Scientist: The target is an N-acetyltransferase from Asticcacaulis: MATAVIDNTAESRFELSVEGETAYADYHVIGDTLYIDYVYAPDALRGTGAAGKLMQGLVDTVSDRPQKIVPICGYAAAWLKRHRL

The starting design is a 74-residue minibinder: SREEEKMVQIYIDVFHRMIRQDAPAESIRDFIKSLREFIRELEKKGGSRRGIERLKKAERILKRKYERKLREMQ

Co-folded model of the target and the binder:
């Protein structure tokens, strides 16, 4: 069972849980910029689109904020480019 | 430049977080790729030698950690 993408501010990461497995997008914030440090999905979630769903939820969440997104990790950078963000 | 020094520090901060949190191998591999690209960009632009050396040291440490994690997965 999939849940919504959650901004875990205490751990500075976005999370998506699917059937007991959790994918993460770690970040840090400097000023008005949110830097995406890296994105991880456990092997059980490979091929399920979990990392993409996580990125979409991250972007949706941050779009309500006066923040910019800067991808550090290659996956996030490629994802954002493909989605013209 | 000041913006360049800020970016160097951001990469260094990510490196420290990966070590502190024992990041999974796949994440380390992905970050190493991004780190190498940034280092090459700095070298082409004549960026700070100290900054470049800090980044290269971080890269070497991450490569050893990545290799260790691959062995542990077997």
């Amino acid at each position: 069972m999939a849940t919504a993408v959650i901004d875990n501010t205490a751990e500075s990461r976005f999370e998506l849980s699917v059937e007991g497995e959790t994918a993460y997008a770690d970040y840090h914030v400097i000023g008005d910029t949110l830097y995406i440090d890296y994105v991880y999905a456990p092997d059980a979630l490979r091929g399920t689109g979990a990392a993409g769903k996580l990125m979409q939820g991250l972007v949706d969440t941050v779009s309500d904020r006066p923040q910019k997104i800067v991808p550090i990790c290659g996956y996030a950078a490629a994802w954002l480019k493909r989605h013209r963000l | 430049s000041r913006e360049e020094e800020k970016m160097v520090q951001i990469y260094i901060d990510v490196f420290h977080r990966m070590i502190r949190q024992d990041a999974p191998a796949e994440s380390i591999r992905d970050f190493i790729k991004s780190l190498r690209e940034f280092i090459r960009e700095l070298e082409k632009k004549g960026g700070s030698r100290r900054g470049i050396e800090r980044l290269k040291k971080a890269e070497r440490i991450l490569k050893r950690k990545y290799e260790r994690k691959l062995r542990e997965m077997q």

What is the site like?

Colleague: Target strands supply Tyr35, Tyr38 and Tyr40, the aliphatic Ile30 and Val70, and the acidic Asp26 and Asp37. Loops add Ala41, Arg46, Ile72 and Cys73, and a helix contributes Gly74 and Tyr75. All structures and binding outcomes here are computed, not measured. The starting design, our first running best, has no reliably predicted position on the target.

Scientist: The first step makes Gln21Thr in the binder's helix 1 and Asp30Glu in its helix 2. How does it fare?

Colleague: It scores below the start. One polar side chain shortens and an acid lengthens, but neither design docks convincingly, so no contacts explain the drop.

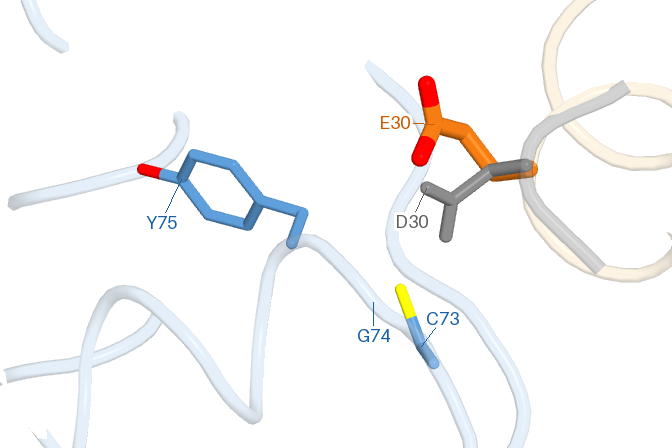
Asp30Glu near target Cys73, Gly74 and Tyr75, with the old side chain gray, the new one orange and target residues blue. The close-ups each come from a single predicted structure, whose polar contacts are dashed; only those that persist from model to model count as bonds in the text.

Scientist: What about Ile10Val in helix 1 with Pro24Val in the loop?

Colleague: The ranking is about the same, and neither is kept. Trimming a hydrophobic side chain and replacing a rigid proline leaves the binder's placement unresolved.

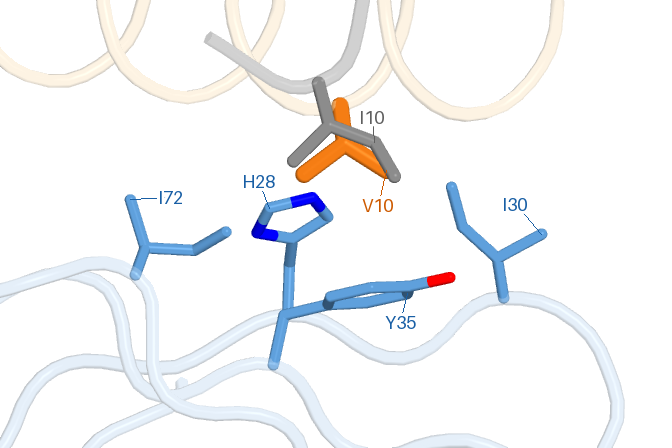
Ile10Val with target His28, Ile30, Tyr35 and Ile72.

Scientist: And Ala23Ser, also in the loop?

Colleague: It ranks lower than the start. Serine adds a hydroxyl, but without a trustworthy pose the cause is unclear.

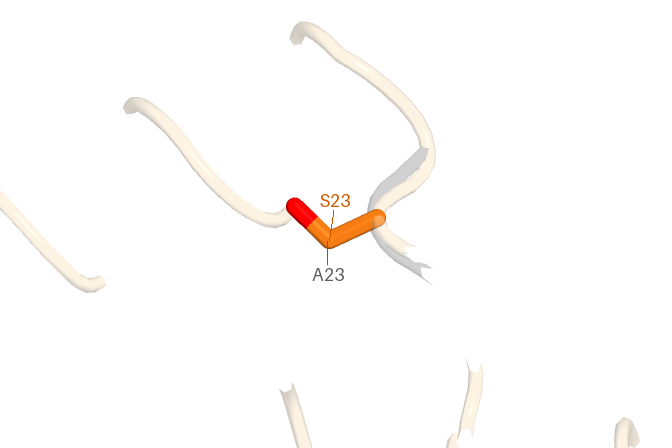
Ala23Ser, with the old binder laid onto the new pose and no target residue close enough to draw.

Scientist: Next is Ile10Leu with Glu26Asp in helix 2.

Colleague: Predicted affinity is lower, so the start remains the running best. Both mutations alter shape while preserving chemical character, and there is still no dependable interface to interpret.

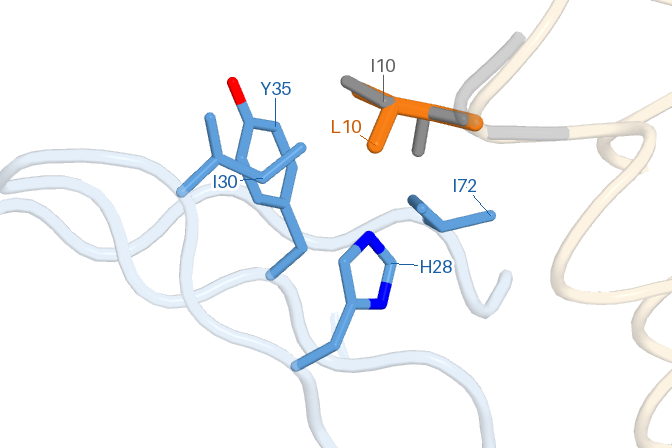
Ile10Leu beside target His28, Ile30, Tyr35 and Ile72.

Scientist: How about Arg17Lys in helix 1 and Ser27Leu in helix 2?

Colleague: The pair scores above the start and becomes the running best. A credible pose appears, in which Lys17 forms a salt bridge with target Asp37 and lies against target Tyr38, while Leu27 rests on target Tyr38 and Tyr40. An amine suits the acid, and leucine offers those rings more nonpolar surface than serine, but the credit cannot be divided.

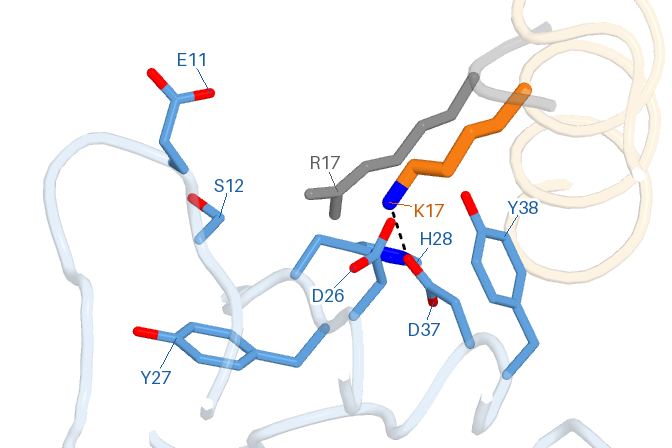
Arg17Lys among target residues including Asp26, Asp37 and Tyr38.

Scientist: From there, what do Lys17Arg and Lys33Glu do?

Colleague: They rank lower than the running best, and the pose becomes uncertain again. Arginine keeps the charge, but its broad tip may fit less well by target Asp37 and Tyr38. Lys33, in helix 2, has no stable target contact, yet reversing its charge could also matter.

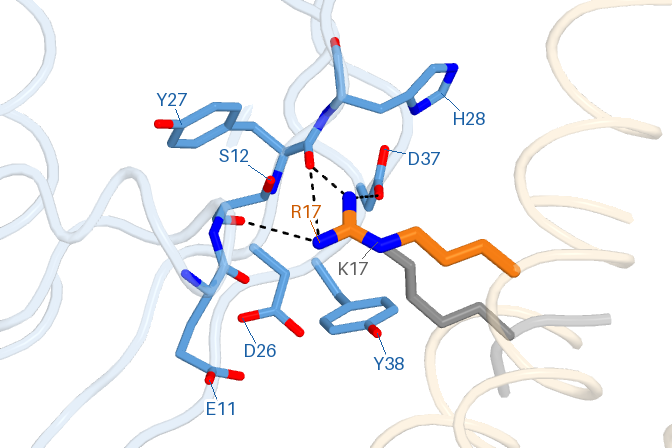
Lys17Arg with nearby target residues, including Asp26, Asp37 and Tyr38.

Scientist: And Lys17Ile together with Phe31Val?

Colleague: That scores far below the running best, with no reliable docking. Isoleucine cannot make the salt bridge to target Asp37, and valine has less reach than Phe31, which meets target Ile72 from helix 2. Either loss could be responsible.

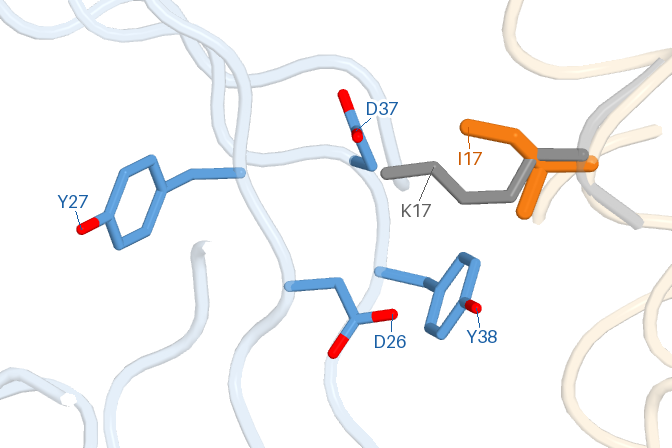
Lys17Ile, laid onto the earlier design's pose, with target Asp26, Tyr27, Asp37 and Tyr38.

Scientist: What happens with Glu26Tyr alone?

Colleague: Predicted affinity is far higher, and the mutation is carried forward. Glutamate only grazes target Arg46, whereas tyrosine lies against it and hydrogen-bonds to the backbone of target Ala41. Binder Asp30 also gains contact with target Tyr75. A ring tipped with a hydroxyl seems to suit this loop better than an opposite charge that hardly engages the arginine.

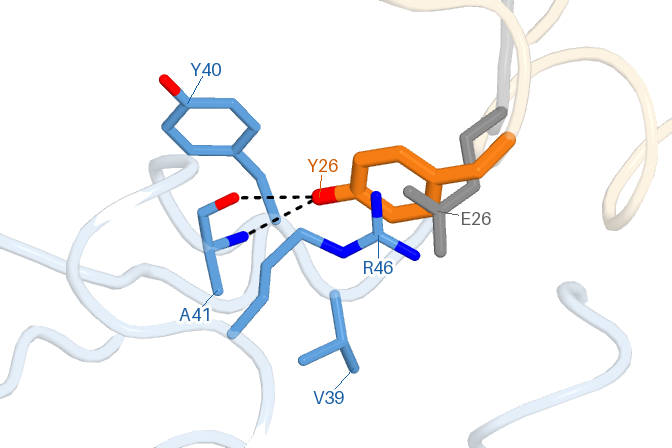
Glu26Tyr with target Val39, Tyr40, Ala41 and Arg46.

Scientist: Further along helix 2, what about Ser34Thr?

Colleague: It ranks far lower, so serine stays. Ser34 hydrogen-bonds to the backbone of target Ile72 and sits against Cys73, while threonine merely brushes that stretch. Binder Asp30 loses its packing with target Tyr75, though binder Met7 gains contact with target Tyr35. The extra methyl probably prevents the close approach that the hydroxyl needs.

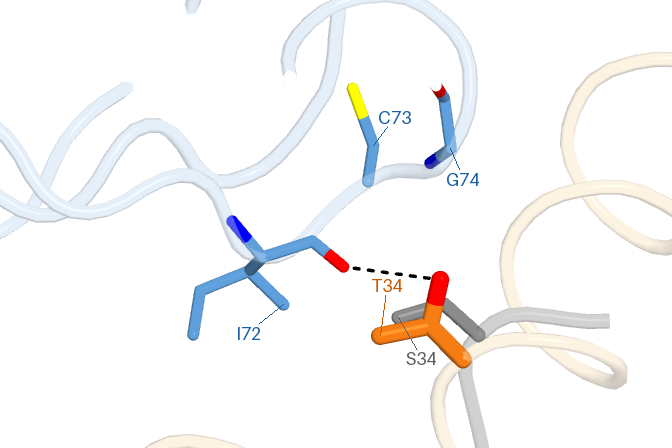
Ser34Thr beside target Ile72, Cys73 and Gly74.

Scientist: The next step makes Ile10Val on its own.

Colleague: It scores above the running best and is kept. Isoleucine touches target Ile30, Tyr35 and Ile72. Valine gives up Ile30, while binder Met7 comes against Tyr35, so the smaller side chain may let helix 1 settle differently. The same mutation makes no evident difference alongside Pro24Val, perhaps because that design lacks a defined interface, or because its partner masks it.

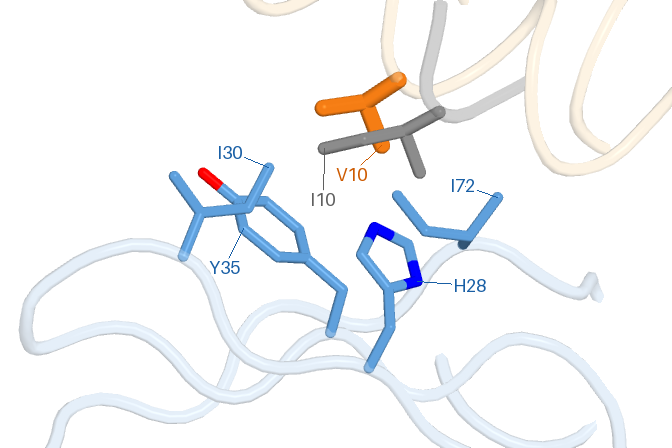
Ile10Val and the target's His28, Ile30, Tyr35 and Ile72.

Scientist: What comes of Met7Gly with Tyr26Phe?

Colleague: Predicted affinity is far lower. Glycine loses the contact with target Tyr35 and may loosen helix 1. Phenylalanine, lacking the hydroxyl, cannot bond to target Ala41, and rests on target Tyr40 instead of Arg46. Packing against target Asp37, Cys73 and Tyr75 also thins elsewhere. Both mutations are plausible causes.

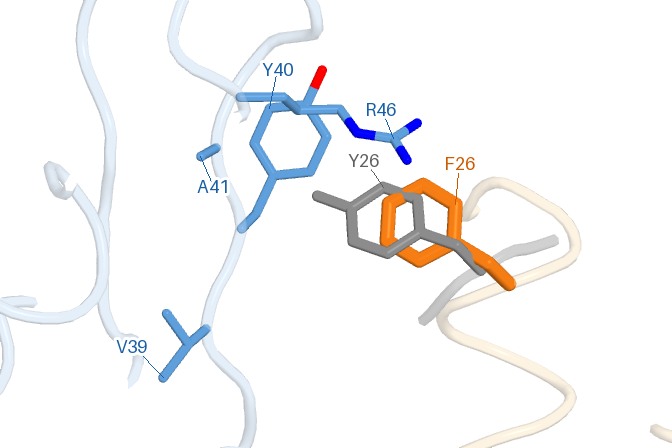
Tyr26Phe with target Val39, Tyr40, Ala41 and Arg46.

Scientist: And Lys6Ile, early in helix 1?

Colleague: It scores about level with the running best and is not adopted. Lysine hardly reaches target Tyr35, while isoleucine meets both it and target Ile30, and binder Met7 gains target Val70 and Ile72. However, binder Val14 loses its packing with target Ile72, as does Lys17 with target Asp37. The gains and losses may cancel.

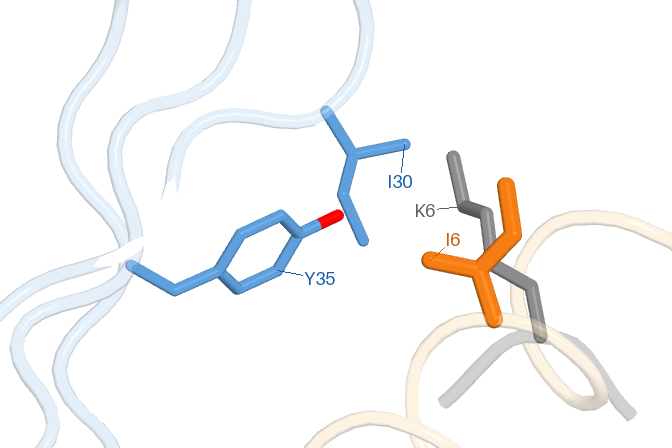
Lys6Ile near target Ile30 and Tyr35.

Scientist: How does Asp30Asn do?

Colleague: It ranks far lower, and the binder can no longer be placed with confidence. Asp30 nestles against target Gly74 and Tyr75 and hydrogen-bonds to their backbone. Backbone NH groups at the start of a helix favor a negative charge, which may be why the similarly sized but neutral asparagine cannot substitute.

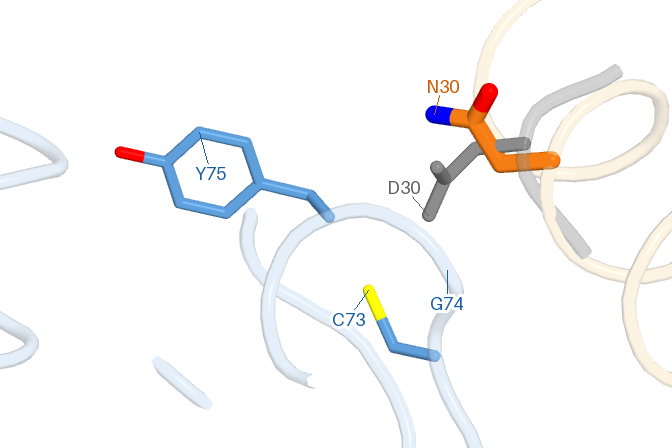
Asp30Asn with target Cys73, Gly74 and Tyr75.

Scientist: What about Phe31Met and Glu37Ala, both in the binder's helix 2?

Colleague: Predicted affinity is higher, and both join the running best. Met31 keeps phenylalanine's contact with target Ile72 and adds Cys73, perhaps because a flexible chain follows the loop more closely. Binder position 37 has no lasting target contact either way, but alanine may stabilize the helix, so either mutation could contribute. The gain comes despite Lys17 losing its packing against target Asp37.

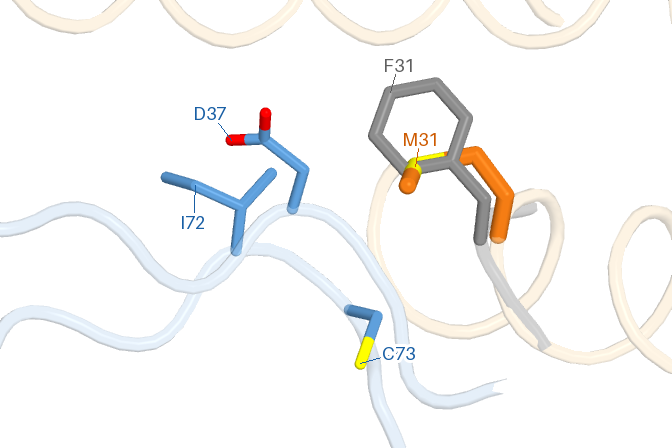
Phe31Met beside target Asp37, Ile72 and Cys73.

Scientist: Then Asp13Ala in helix 1 with Arg29Lys in helix 2?

Colleague: The ranking is essentially unchanged, and the running best stands. Neither position engages the target consistently before or after, which fits the lack of effect.

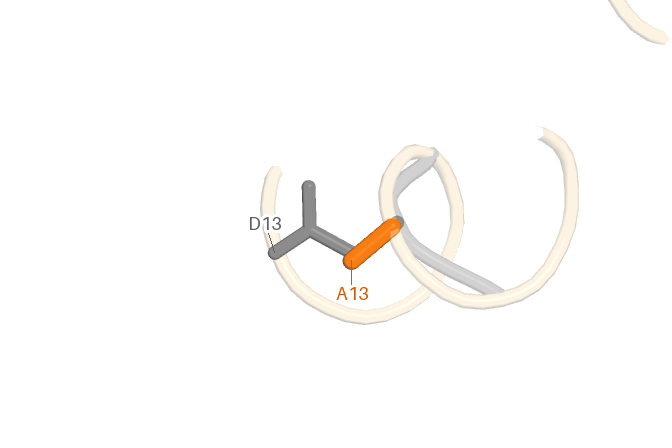
Asp13Ala, with no target residue near enough to be drawn.

Scientist: What do Tyr11Arg and Val14Ile do in helix 1?

Colleague: They score below the running best. Arginine still touches target Ile72, as tyrosine does, and Ile14 adds target Tyr38 to valine's contacts with Asp37 and Ile72. On helix 2, however, Asp30 loses its packing with target Tyr75, and Ser34 with target Cys73. Added bulk or charge on one helix may shift the other.

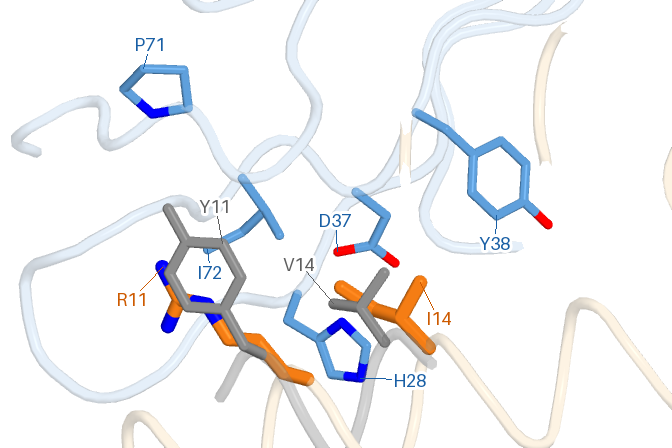
Val14Ile and Tyr11Arg with target His28, Asp37, Tyr38, Pro71 and Ile72.

Scientist: And Leu27Phe with Ser34Leu?

Colleague: The pair ranks far lower and has no dependable pose. Phenylalanine may crowd target Tyr38 and Tyr40, where Leu27 sits, while Leu34 has no hydroxyl for the backbone of target Ile72. Crowding at 34 would agree with the threonine result, although this step does not isolate it.

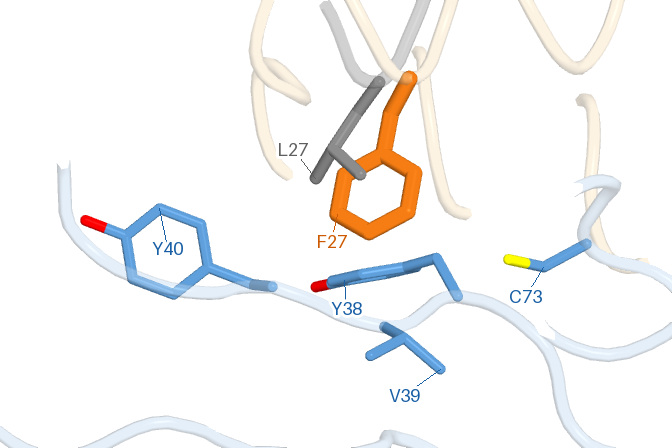
Leu27Phe near target Tyr38, Val39, Tyr40 and Cys73.

Scientist: How about Met7Lys and Gln21Ala in helix 1?

Colleague: Predicted affinity is about the same, and neither is retained. Position 7 moves from target Tyr35 to Val70 and Ile72, and alanine drops the hydrogen bond from Gln21 to target Tyr38. Meanwhile, binder Tyr11 gains a hydrogen bond to the backbone of target Ile72, and Val14 trades that residue for Tyr38. These rearrangements may offset one another.

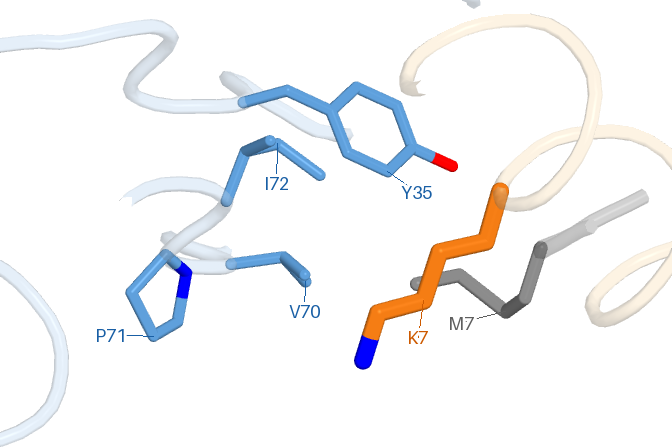
Met7Lys with target Tyr35, Val70, Pro71 and Ile72.

Scientist: Which design is best overall?

Colleague: The one carrying Ile10Val, Arg17Lys, Glu26Tyr, Ser27Leu, Phe31Met and Glu37Ala. It ranks far higher than the start and has a confidently predicted interface. Its sequence is: SREEEKMVQVYIDVFHKMIRQDAPAYLIRDMIKSLRAFIRELEKKGGSRRGIERLKKAERILKRKYERKLREMQ

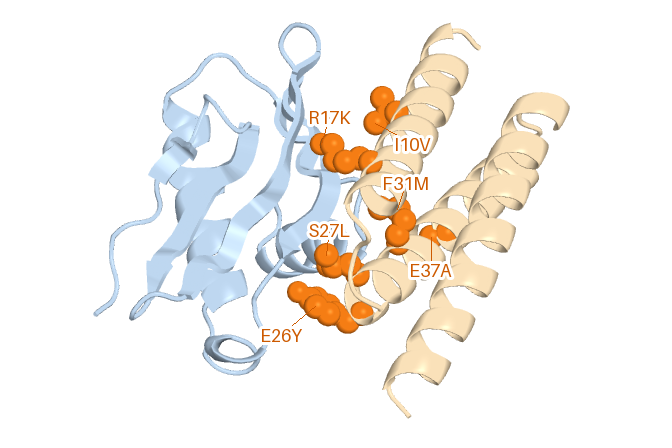
The whole final complex, with the target pale blue, the binder pale orange and side chains that differ from the start as orange spheres.

Scientist: So what does this target want from a binder?

Colleague: The predictions favor a helix 2 whose side chains bond to the target's backbone. That means tyrosine at 26 for target Ala41, with its ring against Arg46, aspartate at 30 for target Gly74 and Tyr75, and a small serine at 34 for target Ile72. Single mutations support each choice. Between them, nonpolar Leu27 covers target Tyr38 and Tyr40, and Met31 covers target Ile72 and Cys73, though their evidence comes from paired mutations.

On helix 1, the predictions favor compact valine at 10, which joins Met7, Tyr11 and Val14 over the patch around target Tyr35 and Ile72. Lysine appears preferred at 17, where the final model has salt bridges to target Asp26 and Asp37. Binder Met18 and Gln21 meet target Tyr38, and the loop's Pro24 meets target Tyr40.

The predictions argue against neutralizing Asp30 or enlarging Ser34 and, less certainly, against replacing Lys17 or removing the Tyr26 hydroxyl. Extra hydrophobic contact at position 6 brings no clear gain. They favor closely fitting side chains that cover the target's nonpolar patches while leaving its backbone within reach of hydrogen bonds.